# Editing a helical minibinder against 8-oxo-dGTP diphosphatase

The starting design was a helical minibinder of 94 residues, set against an edge of 8-oxo-dGTP diphosphatase from a Porticoccaceae bacterium. All of the complexes described here were modelled, so every binding outcome is a prediction and not a measurement.

Target sequence: MNVVIGIISRCNDIKIDEVLISKRPKGSLQGDLWEFPGGKIETEEAEFDALRRELKEELDINVSVAEKVLQFSHKYPEELIVFSVWYVRDFNGNATGKEGQKIAWVSCEKLKEYSFPVANTSILRWISQNI

Starting design: GKITMKQVVRQIRREGPHVLKIMRKALEEFPSIYEAYEKIKKLFEEGASPEEIIKATTILMKEAAKKEGTEEAEKAAKLMIESLKKAIEEVAAQ

Predicted structure:
Amino acid sequence: MNVVIGIISRCNDIKIDEVLISKRPKGSLQGDLWEFPGGKIETEEAEFDALRRELKEELDINVSVAEKVLQFSHKYPEELIVFSVWYVRDFNGNATGKEGQKIAWVSCEKLKEYSFPVANTSILRWISQNI
Amino acid sequence: GKITMKQVVRQIRREGPHVLKIMRKALEEFPSIYEAYEKIKKLFEEGASPEEIIKATTILMKEAAKKEGTEEAEKAAKLMIESLKKAIEEVAAQ
Repeated sequence: MNVVIGIISRCNDIKIDEVLISKRPKGSLQGDLWEFPGGKIETEEAEFDALRRELKEELDINVSVAEKVLQFSHKYPEELIVFSVWYVRDFNGNATGKEGQKIAWVSCEKLKEYSFPVANTSILRWISQNI
Repeated sequence: GKITMKQVVRQIRREGPHVLKIMRKALEEFPSIYEAYEKIKKLFEEGASPEEIIKATTILMKEAAKKEGTEEAEKAAKLMIESLKKAIEEVAAQ
């Protein structure tokens, strides 16, 4: 399965850079863990089109500038998932949790205070090294 | 018109993921550059023109580099000037 993920950042000041994370509603297998927004890439869909579609659906934002920064796979008990990670450098709109998910803007320094799936380790490392 | 620091930072971020990180490290490493940056922020809040802010940025960052007295501080100040000037000019042209 192929999944696209967005690292969405904002800042009002050079000193503070924040990224958007979300939390699934309780009752899912990983409902207590935080994650980065994204979703499944559909058949014959380009990665950037998938990113734009998923972020519009989930957060009501329109991505204008983004670049692919990371790709990795993770083996789950039932399947292998390939993650394509995109850094969103610019977007329009105000992010909201349109699908009932909780969202938070978190400074890069404070991400360590949140629990993420093990598969997200590469993403967190990229953020610490590049943002 | 008038421009904001928020607009300028958004413009810098469009240029690449690492530019803001390098600028932030400069603010953390060099107290005089940090002080200069805070004065520049105040000019945005006071509604100074883009041209006035660019002139002040150049003066304040060069003074900050002299106070620090290292080649690393000089390079950091130059990066601050170039990145802020470019972004201010692009935002002002919109």

The binder's first helix ran past target residues S9 to D13 and the strand carrying R89 to N92. Its second helix reached the target's Y87, W126 and C-terminal I131, and joined the third helix around the target loop residues D13, I14 and K15. Each step edited the running best and was compared with it.

## 1. R10K

R10K made the design less likely to bind, by the model. The arginine, on helix 1, had formed a salt bridge with target D90 and hydrogen bonds to N92 and the backbone of F91. The variant could not be placed reliably. Lysine keeps the charge but is shorter and has fewer donors, which may have mattered in this background. The starting design remained the running best.

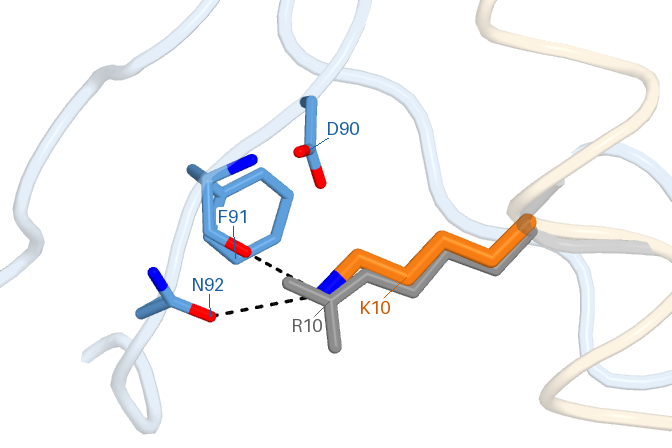
R10K beside target D90, F91 and N92, with the old side chain gray, the new one orange and target residues blue. Only one of the repeated predictions is pictured each time, with dashes for its possible hydrogen bonds; some don't hold up in repeat predictions, and the text doesn't count them.

## 2. R13W

R13W was expected to hurt and was dropped. On helix 1, the arginine had rested against target S9 and hydrogen-bonded to the backbone of target R89. With tryptophan the pose became uncertain, perhaps because a rigid ring system could not follow the arginine's path to that backbone.

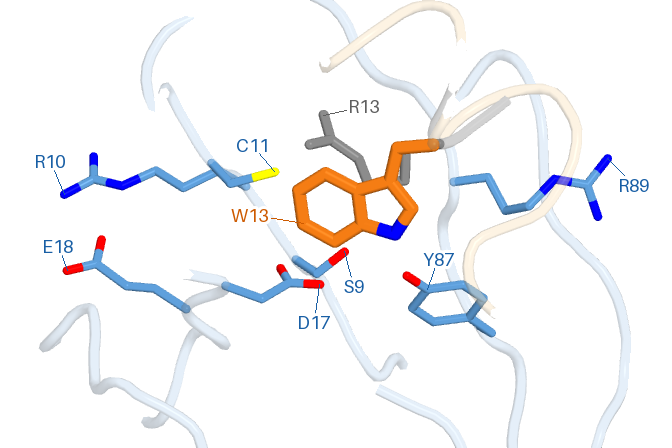
R13W overlaid on the earlier design's pose, near target S9, D17, Y87 and R89.

## 3. K6Y/V9I/Y34D

The model judged K6Y/V9I/Y34D more likely to bind, and it became the running best. On helix 1, Y6 lay against target N12 as the lysine had, while the larger I9 extended the valine's contact with target C11 and D13 to N12 and I14. On helix 3, D34 replaced the tyrosine's hydrogen bond and packing at target K15 with a salt bridge. Fuller coverage of the loop and better charge pairing were both plausible reasons, but no edit was tested alone.

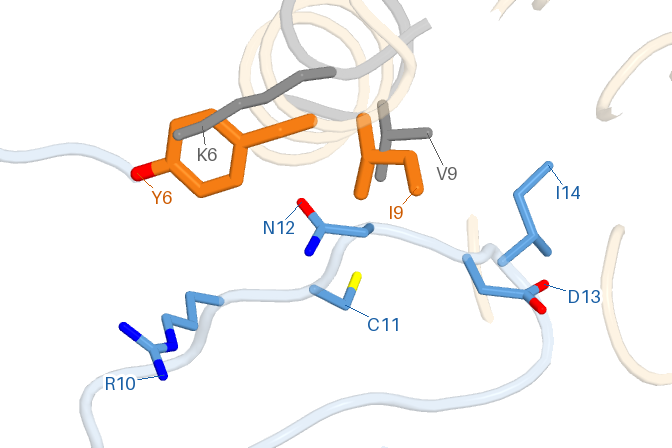
V9I and K6Y along target residues R10 to I14.

## 4. K41E

K41E was expected to hurt badly. The lysine, on helix 3, had made a salt bridge with target D13, and the variant had no dependable placement. Glutamate would remove that attraction and bring like charges together. The edit was discarded.

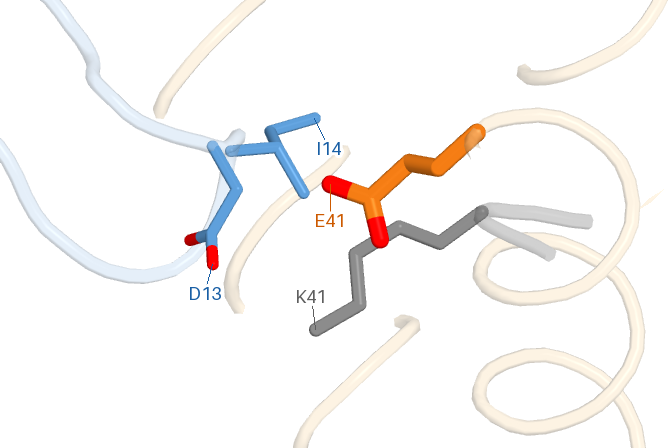
K41E next to target D13 and I14.

## 5. R24Y/L27F/K41Y

With R24Y/L27F/K41Y, predicted binding became far less likely, and the set was dropped. On helix 2, R24 had paired with target D17 and hydrogen-bonded to the backbones of target I14 and I131, while L27 had leaned on target I14 and K15. No trustworthy pose emerged. The edits removed the charges facing target D17 and D13 and added bulky rings around the loop, any of which could have been responsible.

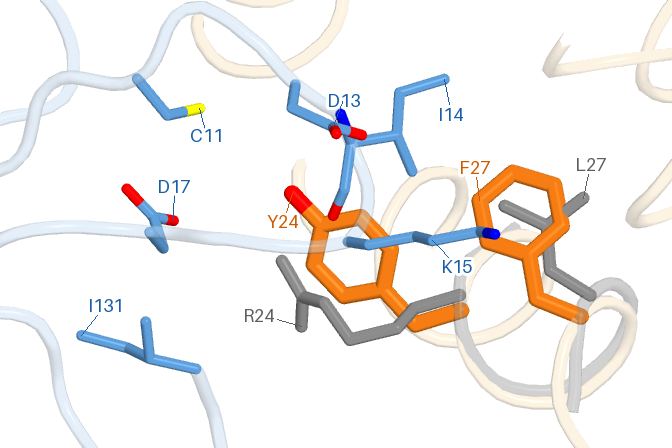
R24Y and L27F overlaid on the earlier design's pose, near target I14, K15, D17 and I131.

## 6. R14I/K41H/M80L

R14I/K41H/M80L was also far less likely to bind, by the model, and was not kept. R14, on helix 1, had formed a salt bridge with target D90, whereas M80, on helix 5, had only grazed target I14. The model could not settle on a complex. Isoleucine has no charge and histidine is mostly neutral, so the pairings with target D90 and D13 were probably both forfeited, though their effects could not be separated.

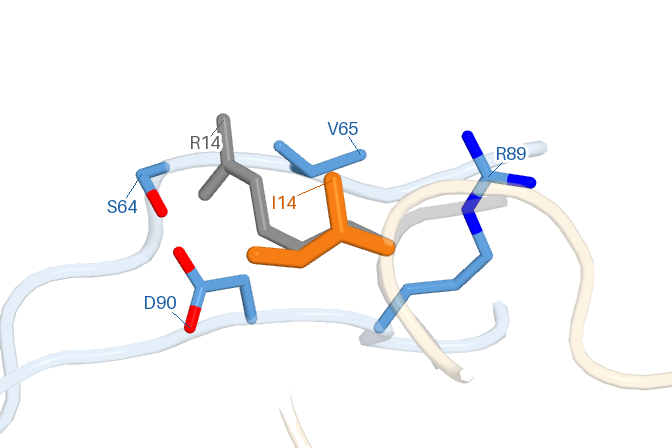
R14I near target S64, V65, R89 and D90.

## 7. G16D/K21Q/R24M

G16D/K21Q/R24M was expected to hurt severely and was set aside. G16, in the loop between helices 1 and 2, had brushed target R89. K21, on helix 2, had touched target Q129 and N130 and hydrogen-bonded to the Q129 backbone. The variant's placement was unreliable. Methionine could supply neither R24's charge toward target D17 nor its hydrogen bonds, a possible cause that was not isolated here.

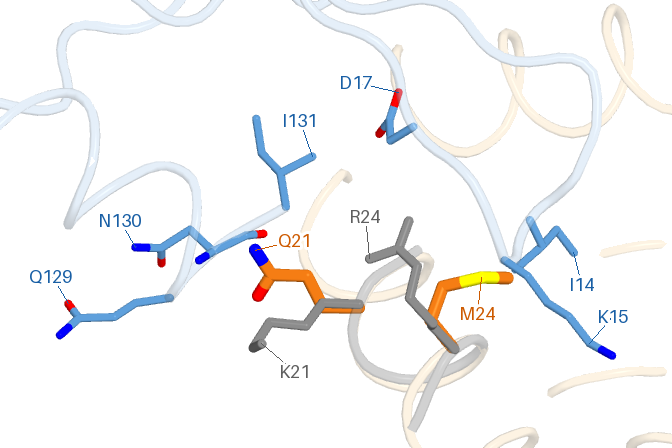
R24M and K21Q overlaid on the earlier design's pose, near target I14, K15, D17 and Q129 to I131.

## 8. E15I

E15I left the predicted likelihood of binding about the same. The glutamate, at the end of helix 1, had only skimmed target R89, and isoleucine made no lasting contact. Small gains and losses elsewhere seemed to offset one another. The design from step 3 remained the running best.

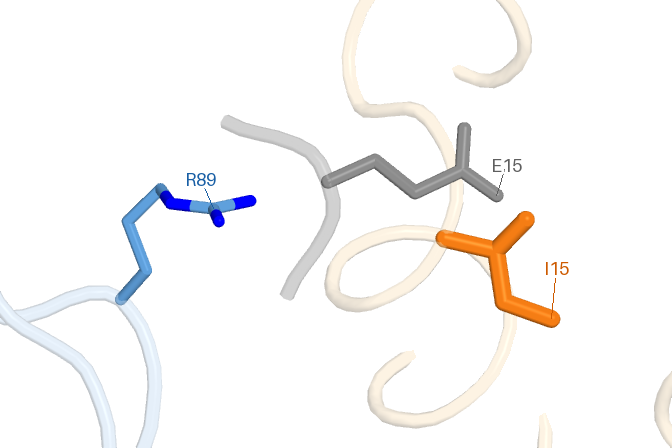
E15I beside target R89.

## 9. P17F/K21R/M23F

P17F/K21R/M23F, all on helix 2, was expected to help and was carried forward. Proline had touched only target Y87, but F17 spread across target E67, V69, Y87, W126 and N130. R21 kept the hydrogen bond to the target's Q129 backbone, and F23 met target I14 as methionine had. The clearest change was an aromatic ring covering a partly hydrophobic patch, although this step alone could not assign the credit.

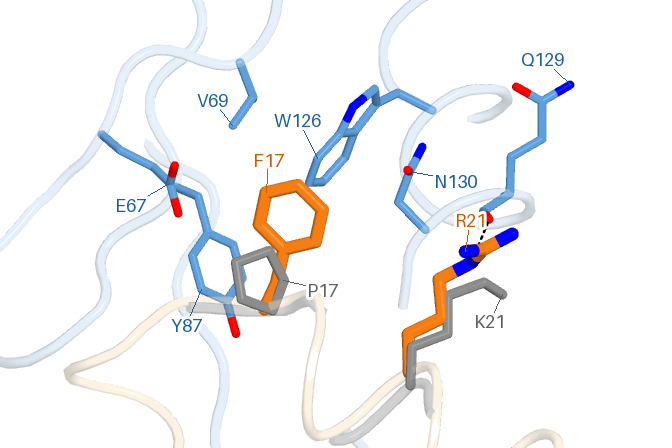
P17F and K21R among target E67, V69, Y87, W126, Q129 and N130.

## 10. F17Q

F17Q lowered the modelled likelihood of binding and was not adopted. Glutamine hydrogen-bonded to target D17 and Y87 and still lay against Y87, but gave up target E67, V69, W126 and N130. Binder R13 also slipped away from target S9 and Y87. This single edit suggested that broad ring contact was worth more here than new hydrogen bonds.

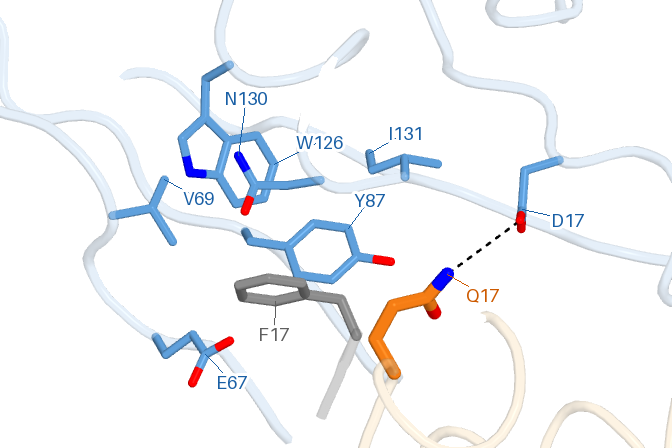
F17Q with target D17, E67, V69, Y87 and W126.

## 11. R24Q

On its own, R24Q made binding far less likely, by the model. Arginine had lain along target I14, K15 and I131 and formed a salt bridge with target D17. The shorter glutamine still touched I14 and hydrogen-bonded to its backbone and to D17, but no longer reached K15 or I131. Charge and length both seemed important, consistent with steps 5 and 7. R24 was retained.

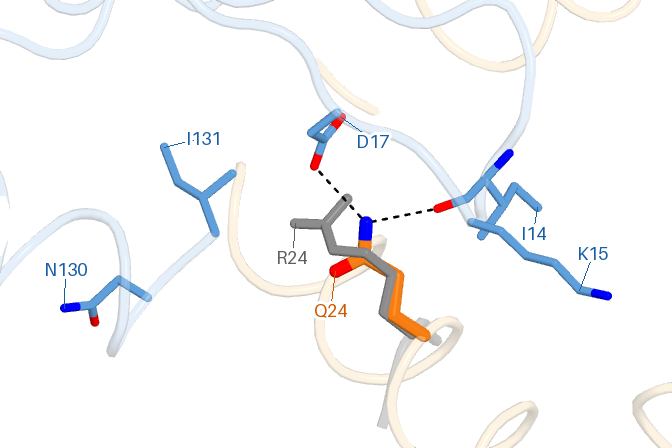
R24Q near target I14, K15, D17 and I131.

## 12. I9L

I9L was expected to help, and it joined the running best. Both side chains touched target C11, N12, D13 and I14, so the contacts did not explain the gain. Leucine generally suits a helix better than the beta-branched isoleucine, which may have contributed.

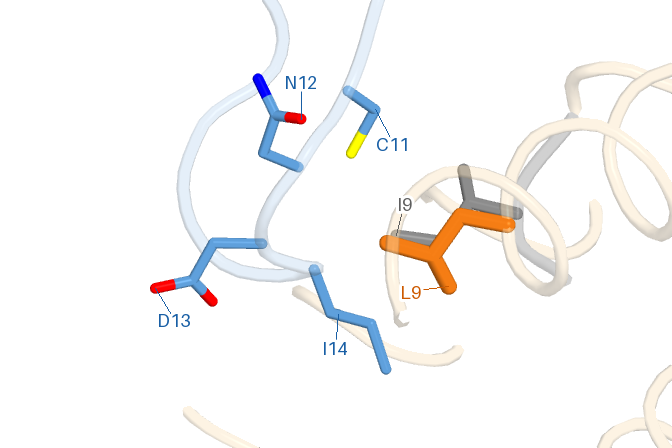
I9L against target C11, N12, D13 and I14.

## 13. Y6R/F17P/E46N

For Y6R/F17P/E46N, the model put the chance of binding much lower, and the edits were dropped. R6 hydrogen-bonded to target N12 but brought its positive charge close to the target's R10. Restoring proline shrank position 17's footprint to target Y87, giving up E67, V69 and W126. Position 46, on helix 3, stayed clear of the target. Losing the ring echoed step 10, though charge repulsion may have added to the cost.

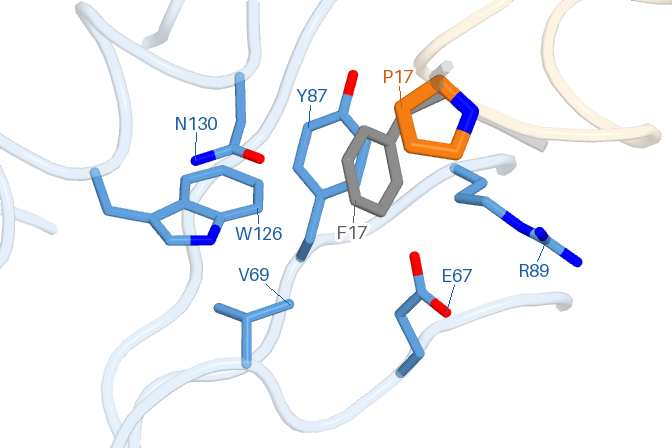
F17P facing target E67, V69, Y87 and W126.

## 14. R10K/E15W

R10K/E15W was more likely to bind, by the model, and became the running best. K10 kept the salt bridge with target D90 and the hydrogen bond to the F91 backbone, but lost the one to N92. W15 bonded to target R89 through its own backbone, as glutamate had by this stage. These contacts offered no explanation for the gain. R10K alone had been expected to hurt in step 1, so its effect may have depended on W15 or on the edits accumulated since.

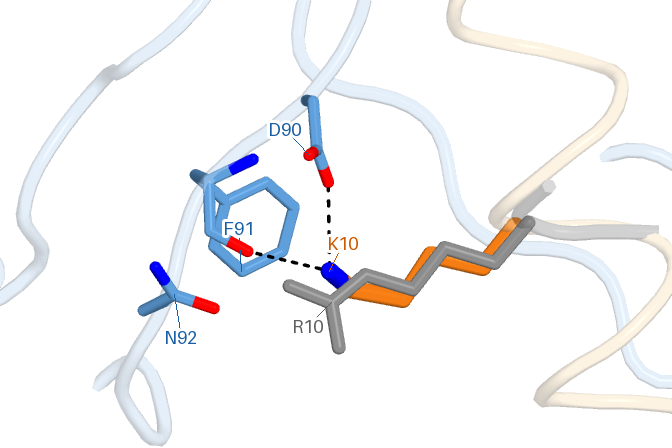
R10K with target D90, F91 and N92.

## 15. K41N

K41N was expected to hurt greatly, so the lysine stayed. Asparagine, short and neutral, lost the salt bridge with target D13 and found no stable contact in its place. Since it introduced no opposing charge, the result pointed to the lysine's attraction to D13 as valuable in itself, in line with steps 4, 5 and 6.

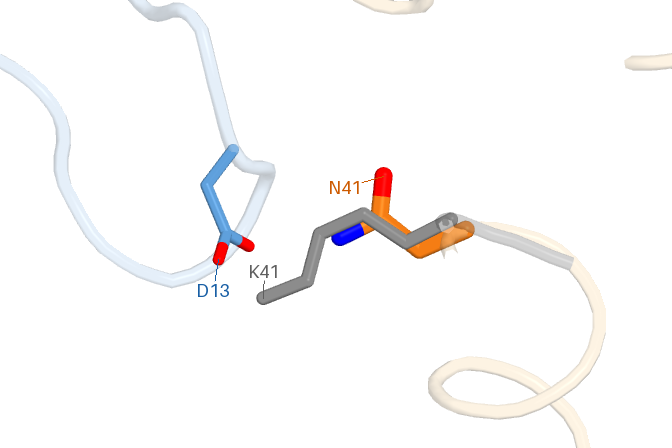
K41N opposite target D13.

## 16. Y6E/K10R/R21K

Y6E/K10R/R21K reduced the modelled chance of binding and was not kept. E6 still touched target N12, and binder R10 regained its hydrogen bond to target N92. K21 kept the bond to the target's Q129 backbone but lost arginine's bond to the I131 backbone. Elsewhere, binder R13 lost its salt bridge with target D17 and hydrogen bond to Y87. Those losses may have outweighed the recovered bond, but no single edit could be blamed.

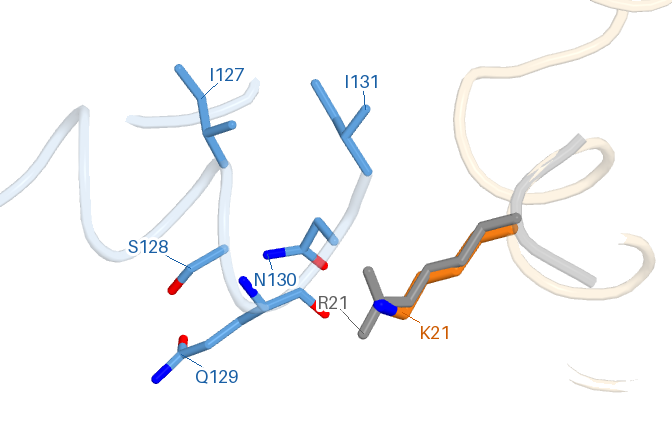
R21K alongside target residues I127 to I131.

## 17. G16R

G16R was expected to help and entered the running best. Glycine had been at the fringe of target E67 and R89, and arginine only grazed R89. The larger changes lay nearby: binder R14 gained a hydrogen bond to target S64 and contact with V65, while F17 traded target V69 and N130 for R89. Replacing a flexible glycine may have reshaped the loop and repositioned its neighbours.

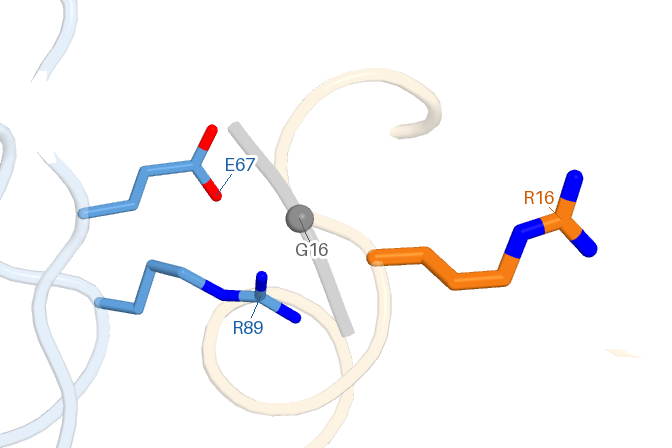
G16R near target E67 and R89.

## 18. W15K

By the model, W15K was less likely to bind, and tryptophan was retained. The backbone hydrogen bond to target R89 survived, but binder F17 lost target W126 and I131, and binder R13 no longer rested against Y87. Tryptophan may have supported these neighbours indirectly, or a positive charge may have been unwelcome near target R89.

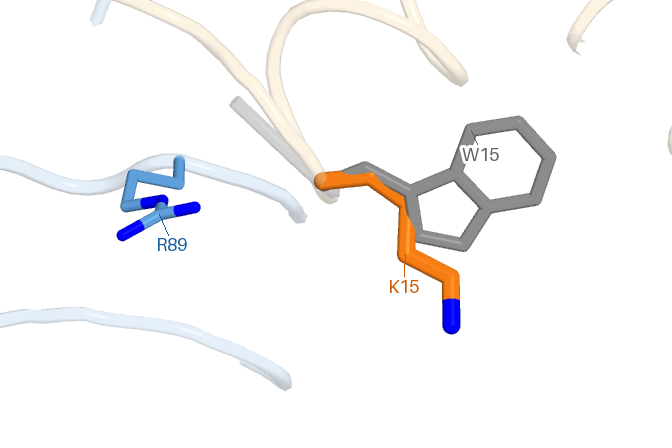
W15K beside target R89.

## 19. R13K/Y37F/M61L

R13K/Y37F/M61L was expected to hurt heavily and was discarded. K13 hydrogen-bonded to target S9 and still touched R89, but lost arginine's salt bridge with target D17 and hydrogen bond to Y87. On helix 3, F37 lacked the hydroxyl that had bonded to target D13 and the I14 backbone, and kept only its packing against I14. Position 61, on helix 4, remained away from the target. Either set of lost polar contacts could have accounted for the decline.

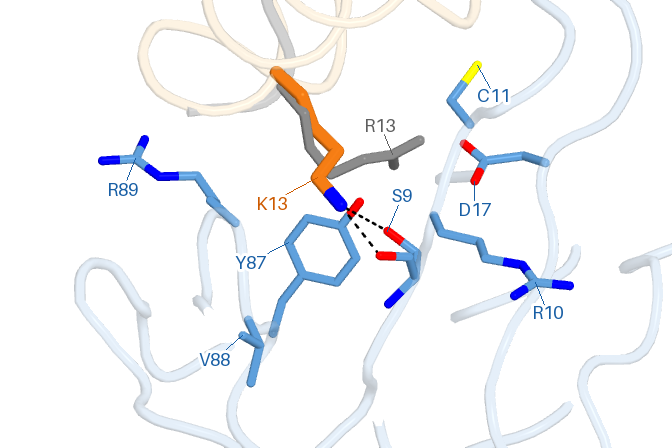
R13K among target S9, D17, Y87 and R89.

## The final design

The overall best was the design from step 17, carrying K6Y/V9L/R10K/E15W/G16R/P17F/K21R/M23F/Y34D. By the model, it was far more likely to bind than the starting design, and its interface was predicted with confidence.

Final sequence: GKITMYQVLKQIRRWRFHVLRIFRKALEEFPSIDEAYEKIKKLFEEGASPEEIIKATTILMKEAAKKEGTEEAEKAAKLMIESLKKAIEEVAAQ

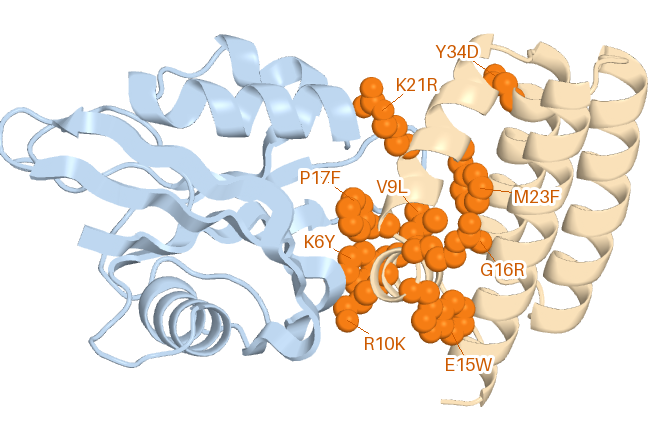
The whole final complex, with the target pale blue, the binder pale orange and side chains that differ from the start as orange spheres.

## What this target wants from a binder

The predictions favored long, positive side chains facing the target's aspartates. Binder K41 at target D13 and binder R24 at target D17 had the strongest support, since single neutral replacements were very costly. Binder R13 also paired with target D17, while K10 and R14 paired with target D90. The target's K15 was met by the binder's acidic D34 and E38, though neither was tested alone.

They also favored an aromatic ring at binder position 17, over target Y87 and W126, and leucine at position 9, against the target's C11 to I14 loop. Binder F23, L27 and Y37 surrounded target I14, with the tyrosine adding hydrogen bonds, and binder R21 engaged the target's C-terminal backbone. W15 was preferred to lysine and R16 to glycine, apparently for indirect reasons.

The changes to avoid, by the model, were removing or reversing the charge at binder position 41, neutralizing position 24, putting tryptophan at 13, and trading the ring at 17 for a smaller polar group. Even swaps between arginine and lysine needed checking in each new background.